# A nanobody on the helical face of SdhE

A phenylalanine juts from a helix of the FAD assembly factor SdhE from Alphaproteobacteria, in a site that mixes hydrophobic and acidic side chains. Here a nanobody is varied against that site. All structures and effects on binding are computed predictions, not measurements.

Target sequence: MTEEEKMRWFLLRASTVVGERVQHFDDILEDKFFIALESLFFQKEDPLDTKDEEFEDIFRFVTEKLDPEA

Starting nanobody: QVQLQESGGGLVQAGGSLRLSCAVSGSSFLILSVDWYRQAPGKQRELVASLAITGRRKYADSVKGRFTITRDNAKNTVYLQMNSLKPEDTAVYYCHARKLSSIGTFEREHYWGQGTQVTVSS

In silico complex, binder last:
């Protein structure tokens, strides 16, 4: 798979894991979520081995750290 | 690069329905969102609906409950289902895509279709 194909798969996996919770994002959180997913992609030796819990951790990190109300 | 082809526009009576299609081709793997905009004569182009690759959807207040954006990944096509159409929905509808320019750059590219006319008669 090309790196572009892996990234598309990775973003679609994140979408499946997070589900309807993305509907509560504003544009700022959505963009920060994409940035965090891109960063995780580069940190992984094989992005195709990313587990659902890692996508949940990214979602929680973005919603809690970038939203200080949590 | 990325090509966007709209279809499904036309003339329809008020209260009627249309489905617009935006076929996405070319280097489409890094598309972050596909959106619909519209522009009526003498008005600014406005966002109508947006669908992110994550599944996040947005709608203009004027179309909420009447329009639905969906995606068919197998056909690489995004749809705008327009129900309960009103004369004020008359406009040219444009497909728009936001793309990550390359992995690791965090830069975004924007692509537009040529537009499709929707005319709602009373």
């Amino acid at each position: 798979m090309t790196e572009e194909e892996k990234m598309r798969w990775f973003l679609l996996r994140a979408s499946t894991v997070v589900g309807e919770r993305v509907q509560h994002f504003d544009d700022i959180l959505e963009d920060k979520f994409f940035i965090a997913l891109e960063s995780l992609f580069f940190q992984k030796e094989d992005p195709l081995d990313t587990k659902d819990e890692e996508f949940e951790d990214i979602f929680r990190f973005v919603t809690e750290k970038l939203d200080p109300e949590a | 690069q990325v090509q966007l082809q709209e279809s499904g526009g036309g003339l329809v009576q008020a209260g009627g329905s249309l489905r617009l299609s935006c076929a996405v081709s070319g280097s489409s793997f890094l598309i972050l969102s596909v959106d619909w905009y519209r522009q009526a004569p003498g008005k600014q182009r406005e966002l109508v609906a947006s669908l992110a690759i994550t599944g996040r959807r947005k709608y203009a207040d004027s179309v909420k409950g009447r329009f639905t954006i969906t995606r068919d990944n197998a056909k690489n096509t995004v749809y705008l289902q327009m129900n309960s159409l009103k004369p004020e929905d008359t406009a040219v509808y444009y497909c728009h895509a936001r793309k990550l320019s390359s992995i690791g750059t965090f830069e975004r590219e924007h692509y537009w279709g040529q537009g499709t006319q929707v005319t709602v008669s009373s």

Numbering runs sequentially along each chain, without an antibody scheme. Every replacement is in the binder, and each variant is made from and compared with the reference, the best design so far.

## CDR3 and the CDR2 loop

Does V34T+I103V enhance binding to the target?

Yes, predicted binding rises greatly, and this variant becomes the reference. In CDR3, I103 lies against target E3, E4, M7 and F42, whereas the shorter valine has no steady partner in this model. Binder position 34, in CDR1, has none before or after. Elsewhere, binder F106 gains target S39 and binder R56 stops packing against target E30. These contacts do not explain the gain, and neither replacement can be credited alone.

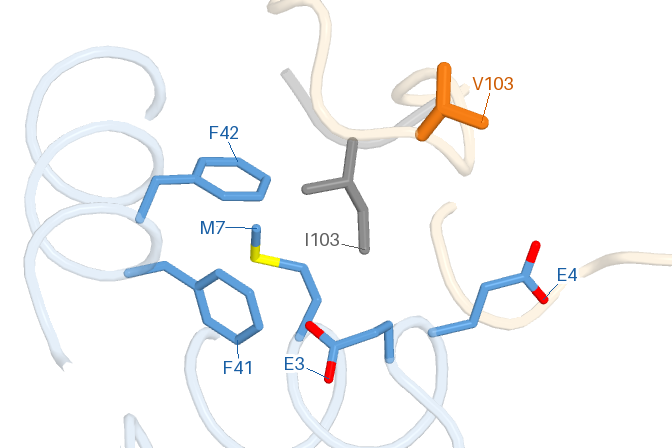
I103V beside target E3, E4, M7 and F42, with the old side chain gray, the new one orange and target residues blue. In every panel, a dashed line is a polar contact in that particular model; the description keeps to bonds found in a majority of the models.

True or false: relative to the reference, R56F+K58R would favor binding?

False; it is predicted to disfavor binding heavily. In CDR2, R56 rests on target V22, F25 and D26, hydrogen bonds to the F25 backbone and forms salt bridges with D27 and E30. Binder K58 also pairs with D27. The variant cannot be placed reliably, plausibly because phenylalanine offers this acidic patch neither a charge nor a side-chain hydrogen bond.

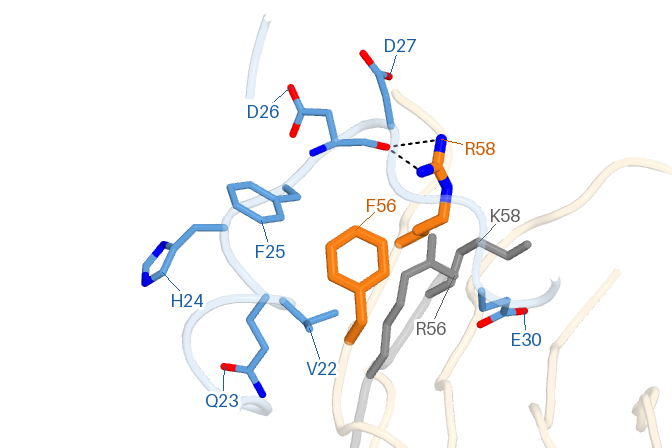
R56F+K58R near target V22, F25, D26, D27 and E30.

Could you tell me how binding shifts, if at all, with S28I+T54S+G104S+T105S?

It shifts sharply downward in the prediction, leaving the pose uncertain. In the reference, binder T54 sits against target V22 and F34, while S28 only grazes target R8, G104 grazes target F42, and T105 has no lasting contact. T54S alters the most engaged residue, making it the likeliest cause, though this variant does not isolate it.

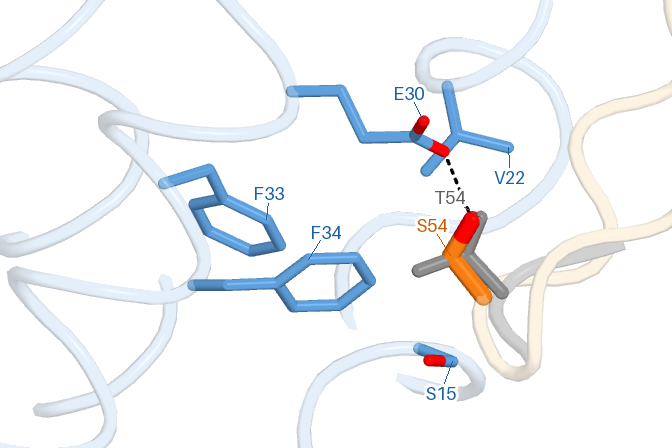
T54S among target S15, V22, E30, F33 and F34.

I only have budget for variants that improve binding. Does R56Y qualify?

It doesn't; computed binding falls a long way, and no dependable pose emerges. Tyrosine can donate a hydrogen bond, but it cannot reproduce arginine's salt bridges to target D27 and E30. This single replacement suggests that bulk and a polar tip are not enough here.

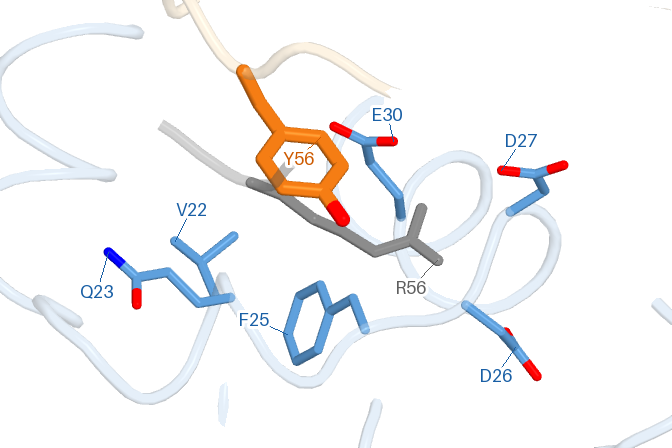
R56Y with target V22, F25, D26, D27 and E30.

Is it true, as my colleague thinks, that T54S binds more poorly than the reference?

Yes, it is predicted to bind far more poorly, with no well-defined placement. Serine keeps threonine's hydroxyl but lacks its methyl group. That branch probably helps fill the space by target V22 and F34, or holds CDR2 in shape.

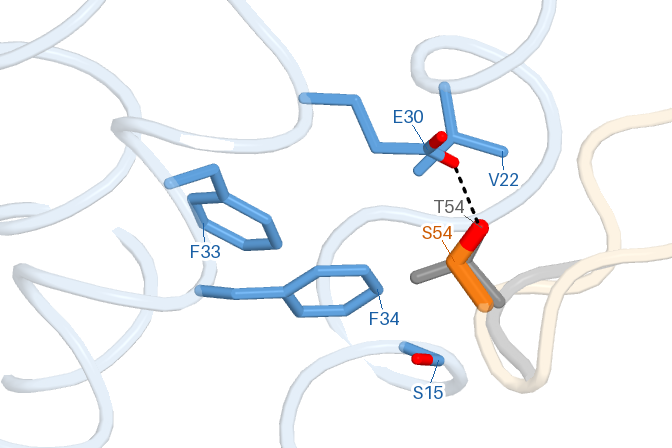
T54S beside target V22 and F34, with S15, E30 and F33 also drawn.

## CDR1 and CDR3 along the helices

Would you keep S28I+L32I+T34V+S101L or drop it?

Keep it; predicted binding improves, and it becomes the reference. Binder I28 brushes target R8 as serine does, and I32 takes over leucine's contact with target F34. Binder positions 34, now valine again, and 101 remain without steady partners.

The contact changes appear in CDR2. Binder T54 trades target V22 and F34 for a backbone hydrogen bond to S15, plus packing and a hydrogen bond with E30, while binder I53 also leaves F34. The benefit may therefore be indirect, and it cannot be assigned to any one replacement.

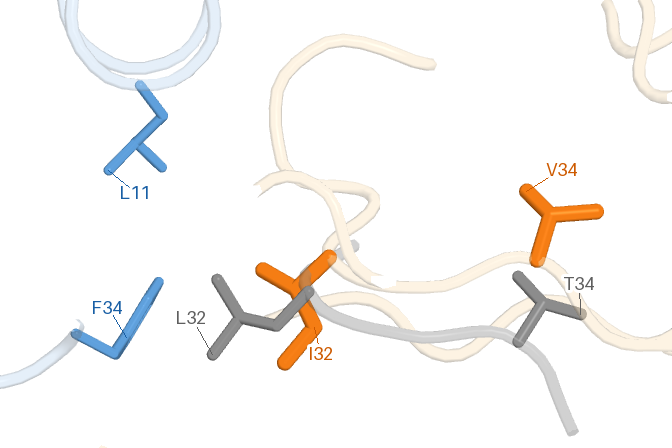
L32I+T34V near target L11 and F34.

Does R57H+V103T enhance binding?

No, it greatly reduces modelled binding. Histidine preserves the backbone hydrogen bond from binder position 57 to target Q23 but loses arginine's salt bridge to E20. In the current reference, V103 nestles against target E3, E4 and F42; threonine, similar in shape but polar, only skims E38 and F42. Binder T54 also returns to its earlier partners. Either replacement could be responsible.

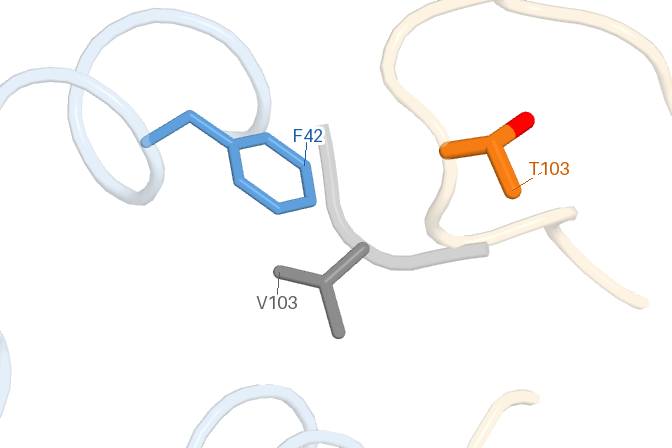
V103T beside target F42, with the old binder laid onto the new pose.

True or false: F29R+L30Y+I32T+V103P would favor binding over the reference?

False; expected binding is much weaker, and the complex has no reliable arrangement. In the reference, binder F29 covers target E4, E5 and R8, L30 meets target E4 and M7, and I32 meets target F34. Making all of these more polar plausibly spoils the CDR1 packing, while proline may distort CDR3 where V103 meets target F42. The effects cannot be separated.

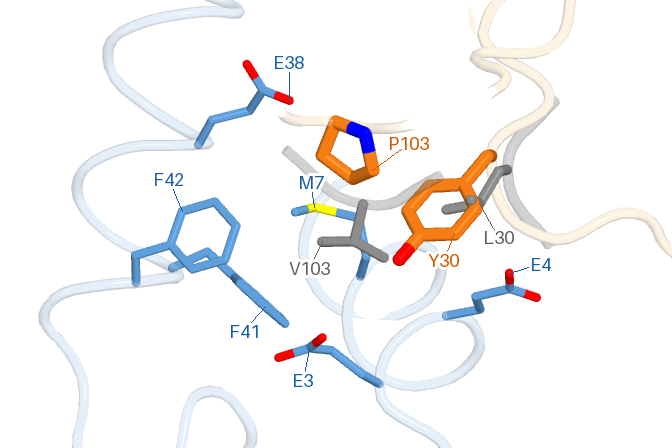
V103P+L30Y near target E3, E4, M7 and F42, with the variant laid onto the earlier design's pose.

How does binding shift, if at all, with L100F+V103T?

The predicted shift is steeply downward. Binder F100 touches target F34 just as leucine does, but T103 again gives up valine's packing on target E3, E4 and F42. Binder T54 also loses its hold on target E30. The recurring loss suggests that a hydroxyl suits position 103 poorly, although V103T is never tested alone.

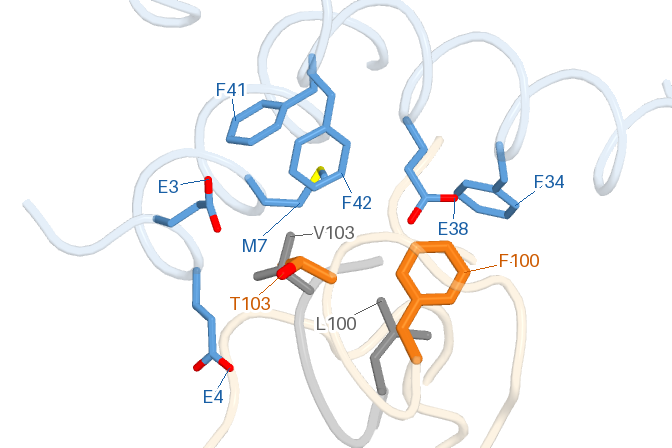
V103T+L100F with target E3, E4, F34, E38 and F42.

## CDR2 and its neighbors at the acidic patch

My budget covers only variants that improve binding. Does G55L+R56S qualify?

It doesn't; predicted binding drops severely, with no trustworthy pose. Binder G55 makes a backbone hydrogen bond to target Q23, and leucine may crowd or reshape this part of the loop. Serine is uncharged and probably too short to replace R56 across target V22, F25, D26, D27 and E30.

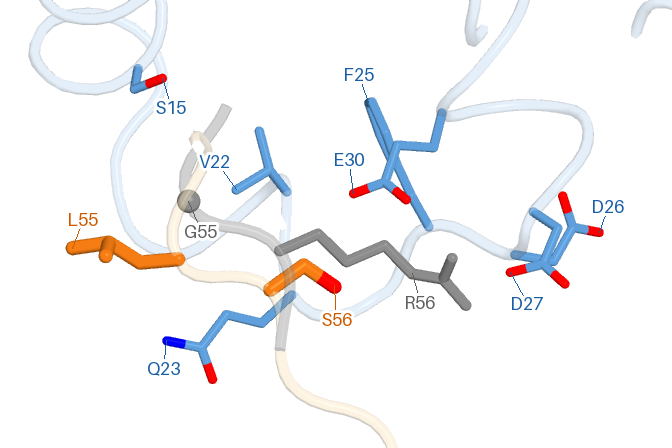
R56S+G55L near target V22, Q23, F25, D27 and E30.

My colleague expects I32L+T54S+G104S+E107P to bind more poorly than the reference. Do you agree?

Yes, computed binding is far poorer, and the binder's position is unresolved. In the reference, T54 hydrogen bonds with target S15 and E30 and leans on E30 and F33. Binder I32 meets target F34, while G104 and E107 make little or no contact. T54S, already damaging alone in an earlier reference, may be enough to explain this.

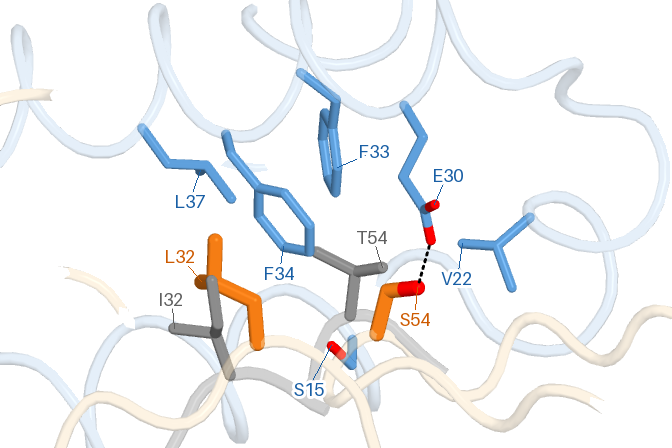
T54S+I32L among target S15, E30, F33 and F34.

## The target's first helix and the loops around the site

Would you keep or drop F29Y+I31L?

Drop it; predicted binding suffers. Binder Y29 retains the ring's contacts with target E4, E5 and R8 and adds a hydrogen bond to E5, while position 31 grazes R8 either way. Binder F106 gains target I35, but framework R71 loses its hydrogen bond to target S15. The cause is unclear, though a new surface hydrogen bond often gains little because it displaces bonds to water.

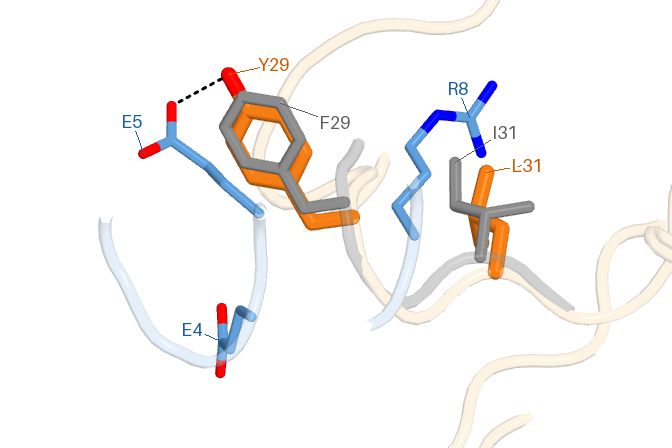
F29Y+I31L beside target E4, E5 and R8.

Does V103F enhance binding?

No, it reduces predicted binding. The ring keeps target E3 and F42 and exchanges E4 for M7, while binder L30 loses its own contact with M7. Binder G104 gains a backbone hydrogen bond to target E38. The larger side chain may be competing with CDR1 for the same surface.

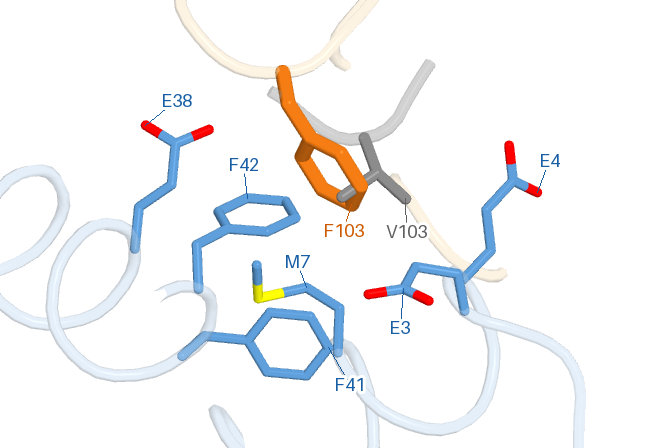
V103F with target E3, E4, M7, E38 and F42.

True or false: I28D+I53M+G55S+R57S would favor binding?

False; modelled binding is much worse, and no convincing pose forms. In the reference, binder I53 lies on target L11 and L12, G55 and R57 make backbone hydrogen bonds to target Q23, and R57 pairs with target E20. Binder I28 scarcely reaches target R8. Altered shape and charge in CDR2 seem the likelier cause, without singling out a residue.

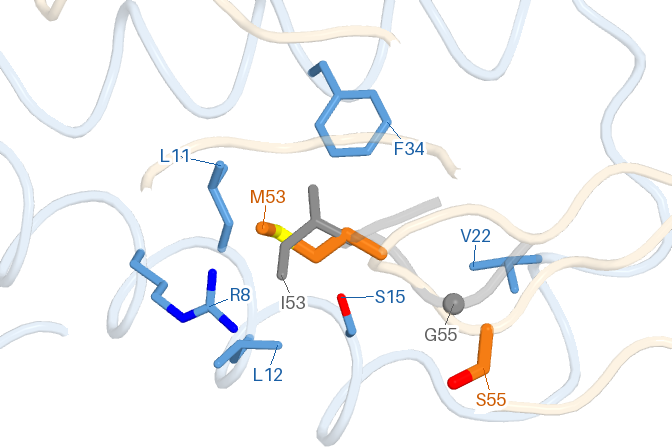
I53M+G55S near target L11, L12, S15 and V22.

Can you say how binding shifts, if at all, with V103H+G104F?

It is predicted to shift far downward. Binder H103 keeps target F42 and both packs and hydrogen bonds with E38, but abandons valine's partners E3 and E4. Binder F104 only brushes E38, adding no real packing over glycine. Polarity, bulk or lost glycine flexibility may outweigh the new contacts, which include binder F106 on target D31 and I35.

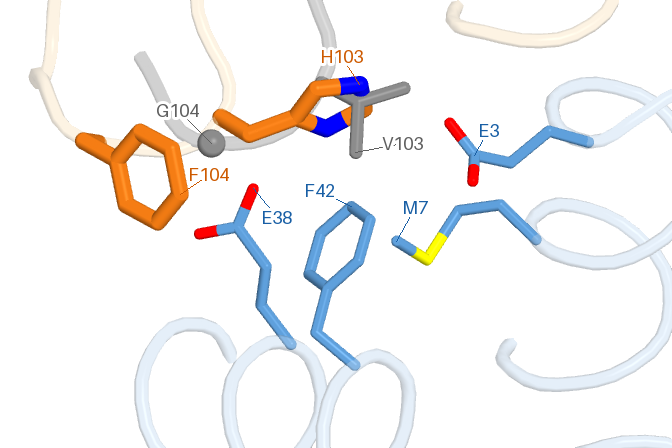
V103H+G104F near target E3, M7, E38 and F42, with the old binder laid onto the new pose.

I can only pay for variants that improve binding. Does R56K qualify?

It doesn't; expected binding falls substantially. Lysine keeps target V22, E30 and the hydrogen bond to the F25 backbone, and it adds Q23. However, it loses the D27 salt bridge and the packing on F25 and D26. Charge alone appears insufficient, and arginine's longer reach and flat guanidinium group probably matter too.

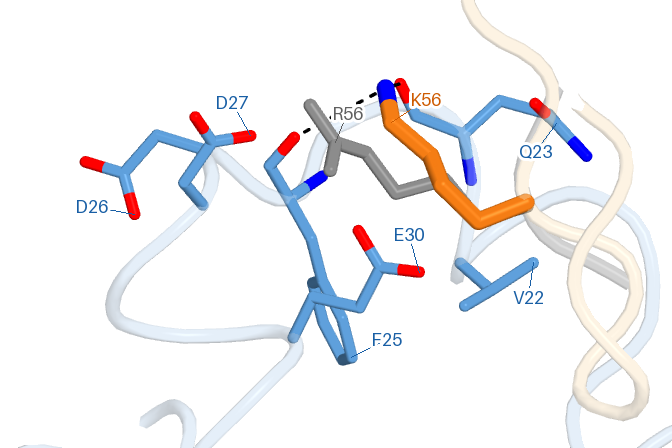
R56K among target V22, Q23, F25, D26, D27 and E30.

Does T105S bind more poorly than the reference, as my colleague suspects?

No, it is predicted to bind more strongly and becomes the reference. Neither threonine nor serine at this CDR3 position touches the target steadily, so the contacts offer no explanation. Its earlier appearance alongside T54S shows how a helpful replacement can be hidden in an unfavorable group.

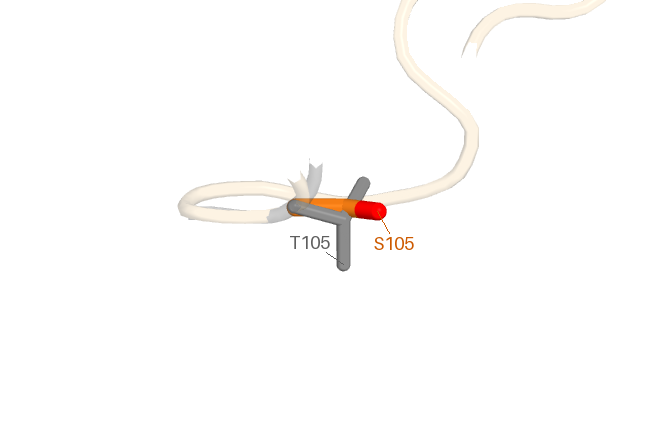
T105S, with no target residue close enough to be drawn.

## The whole interface

The best design overall is S28I+L32I+S101L+I103V+T105S relative to the start. It has a confidently modelled interface and is predicted to bind far better than the starting nanobody.

Final nanobody: QVQLQESGGGLVQAGGSLRLSCAVSGSIFLIISVDWYRQAPGKQRELVASLAITGRRKYADSVKGRFTITRDNAKNTVYLQMNSLKPEDTAVYYCHARKLLSVGSFEREHYWGQGTQVTVSS

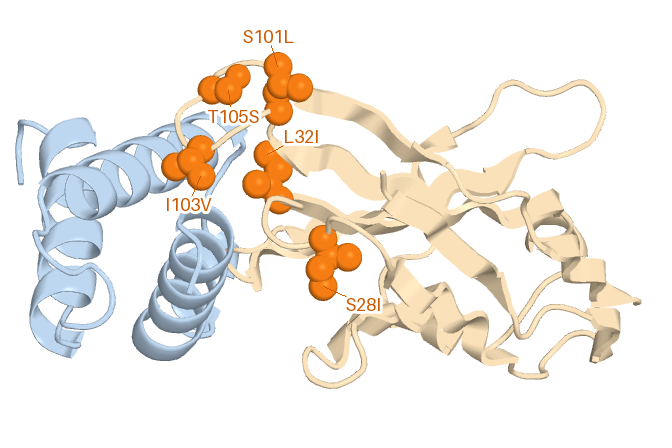
The final complex, with the target pale blue, the binder pale orange and side chains that differ from the start as orange spheres.

What does this target want from a binder?

The predictions favor an intact CDR2. Binder position 56 calls for arginine, spanning target V22, F25, D26, D27 and E30, and position 54 for threonine, beside target S15, E30 and F33. Single replacements support both choices. Less direct evidence favors hydrophobic I53 on target L11 and L12, glycine at 55 by target Q23, and positive R57 and K58 facing target E20 and D27.

Around that core, they favor nonpolar packing: binder F29 and L30 on the target's first helix, I32 and L100 on target F34, and a compact valine at 103 by target E3, E4 and F42. Serine is preferred at binder position 105 despite making no steady contact. The predictions argue against serine at 54, lysine or an aromatic ring at 56, and a bulky residue at 103, where polar side chains probably suit poorly as well.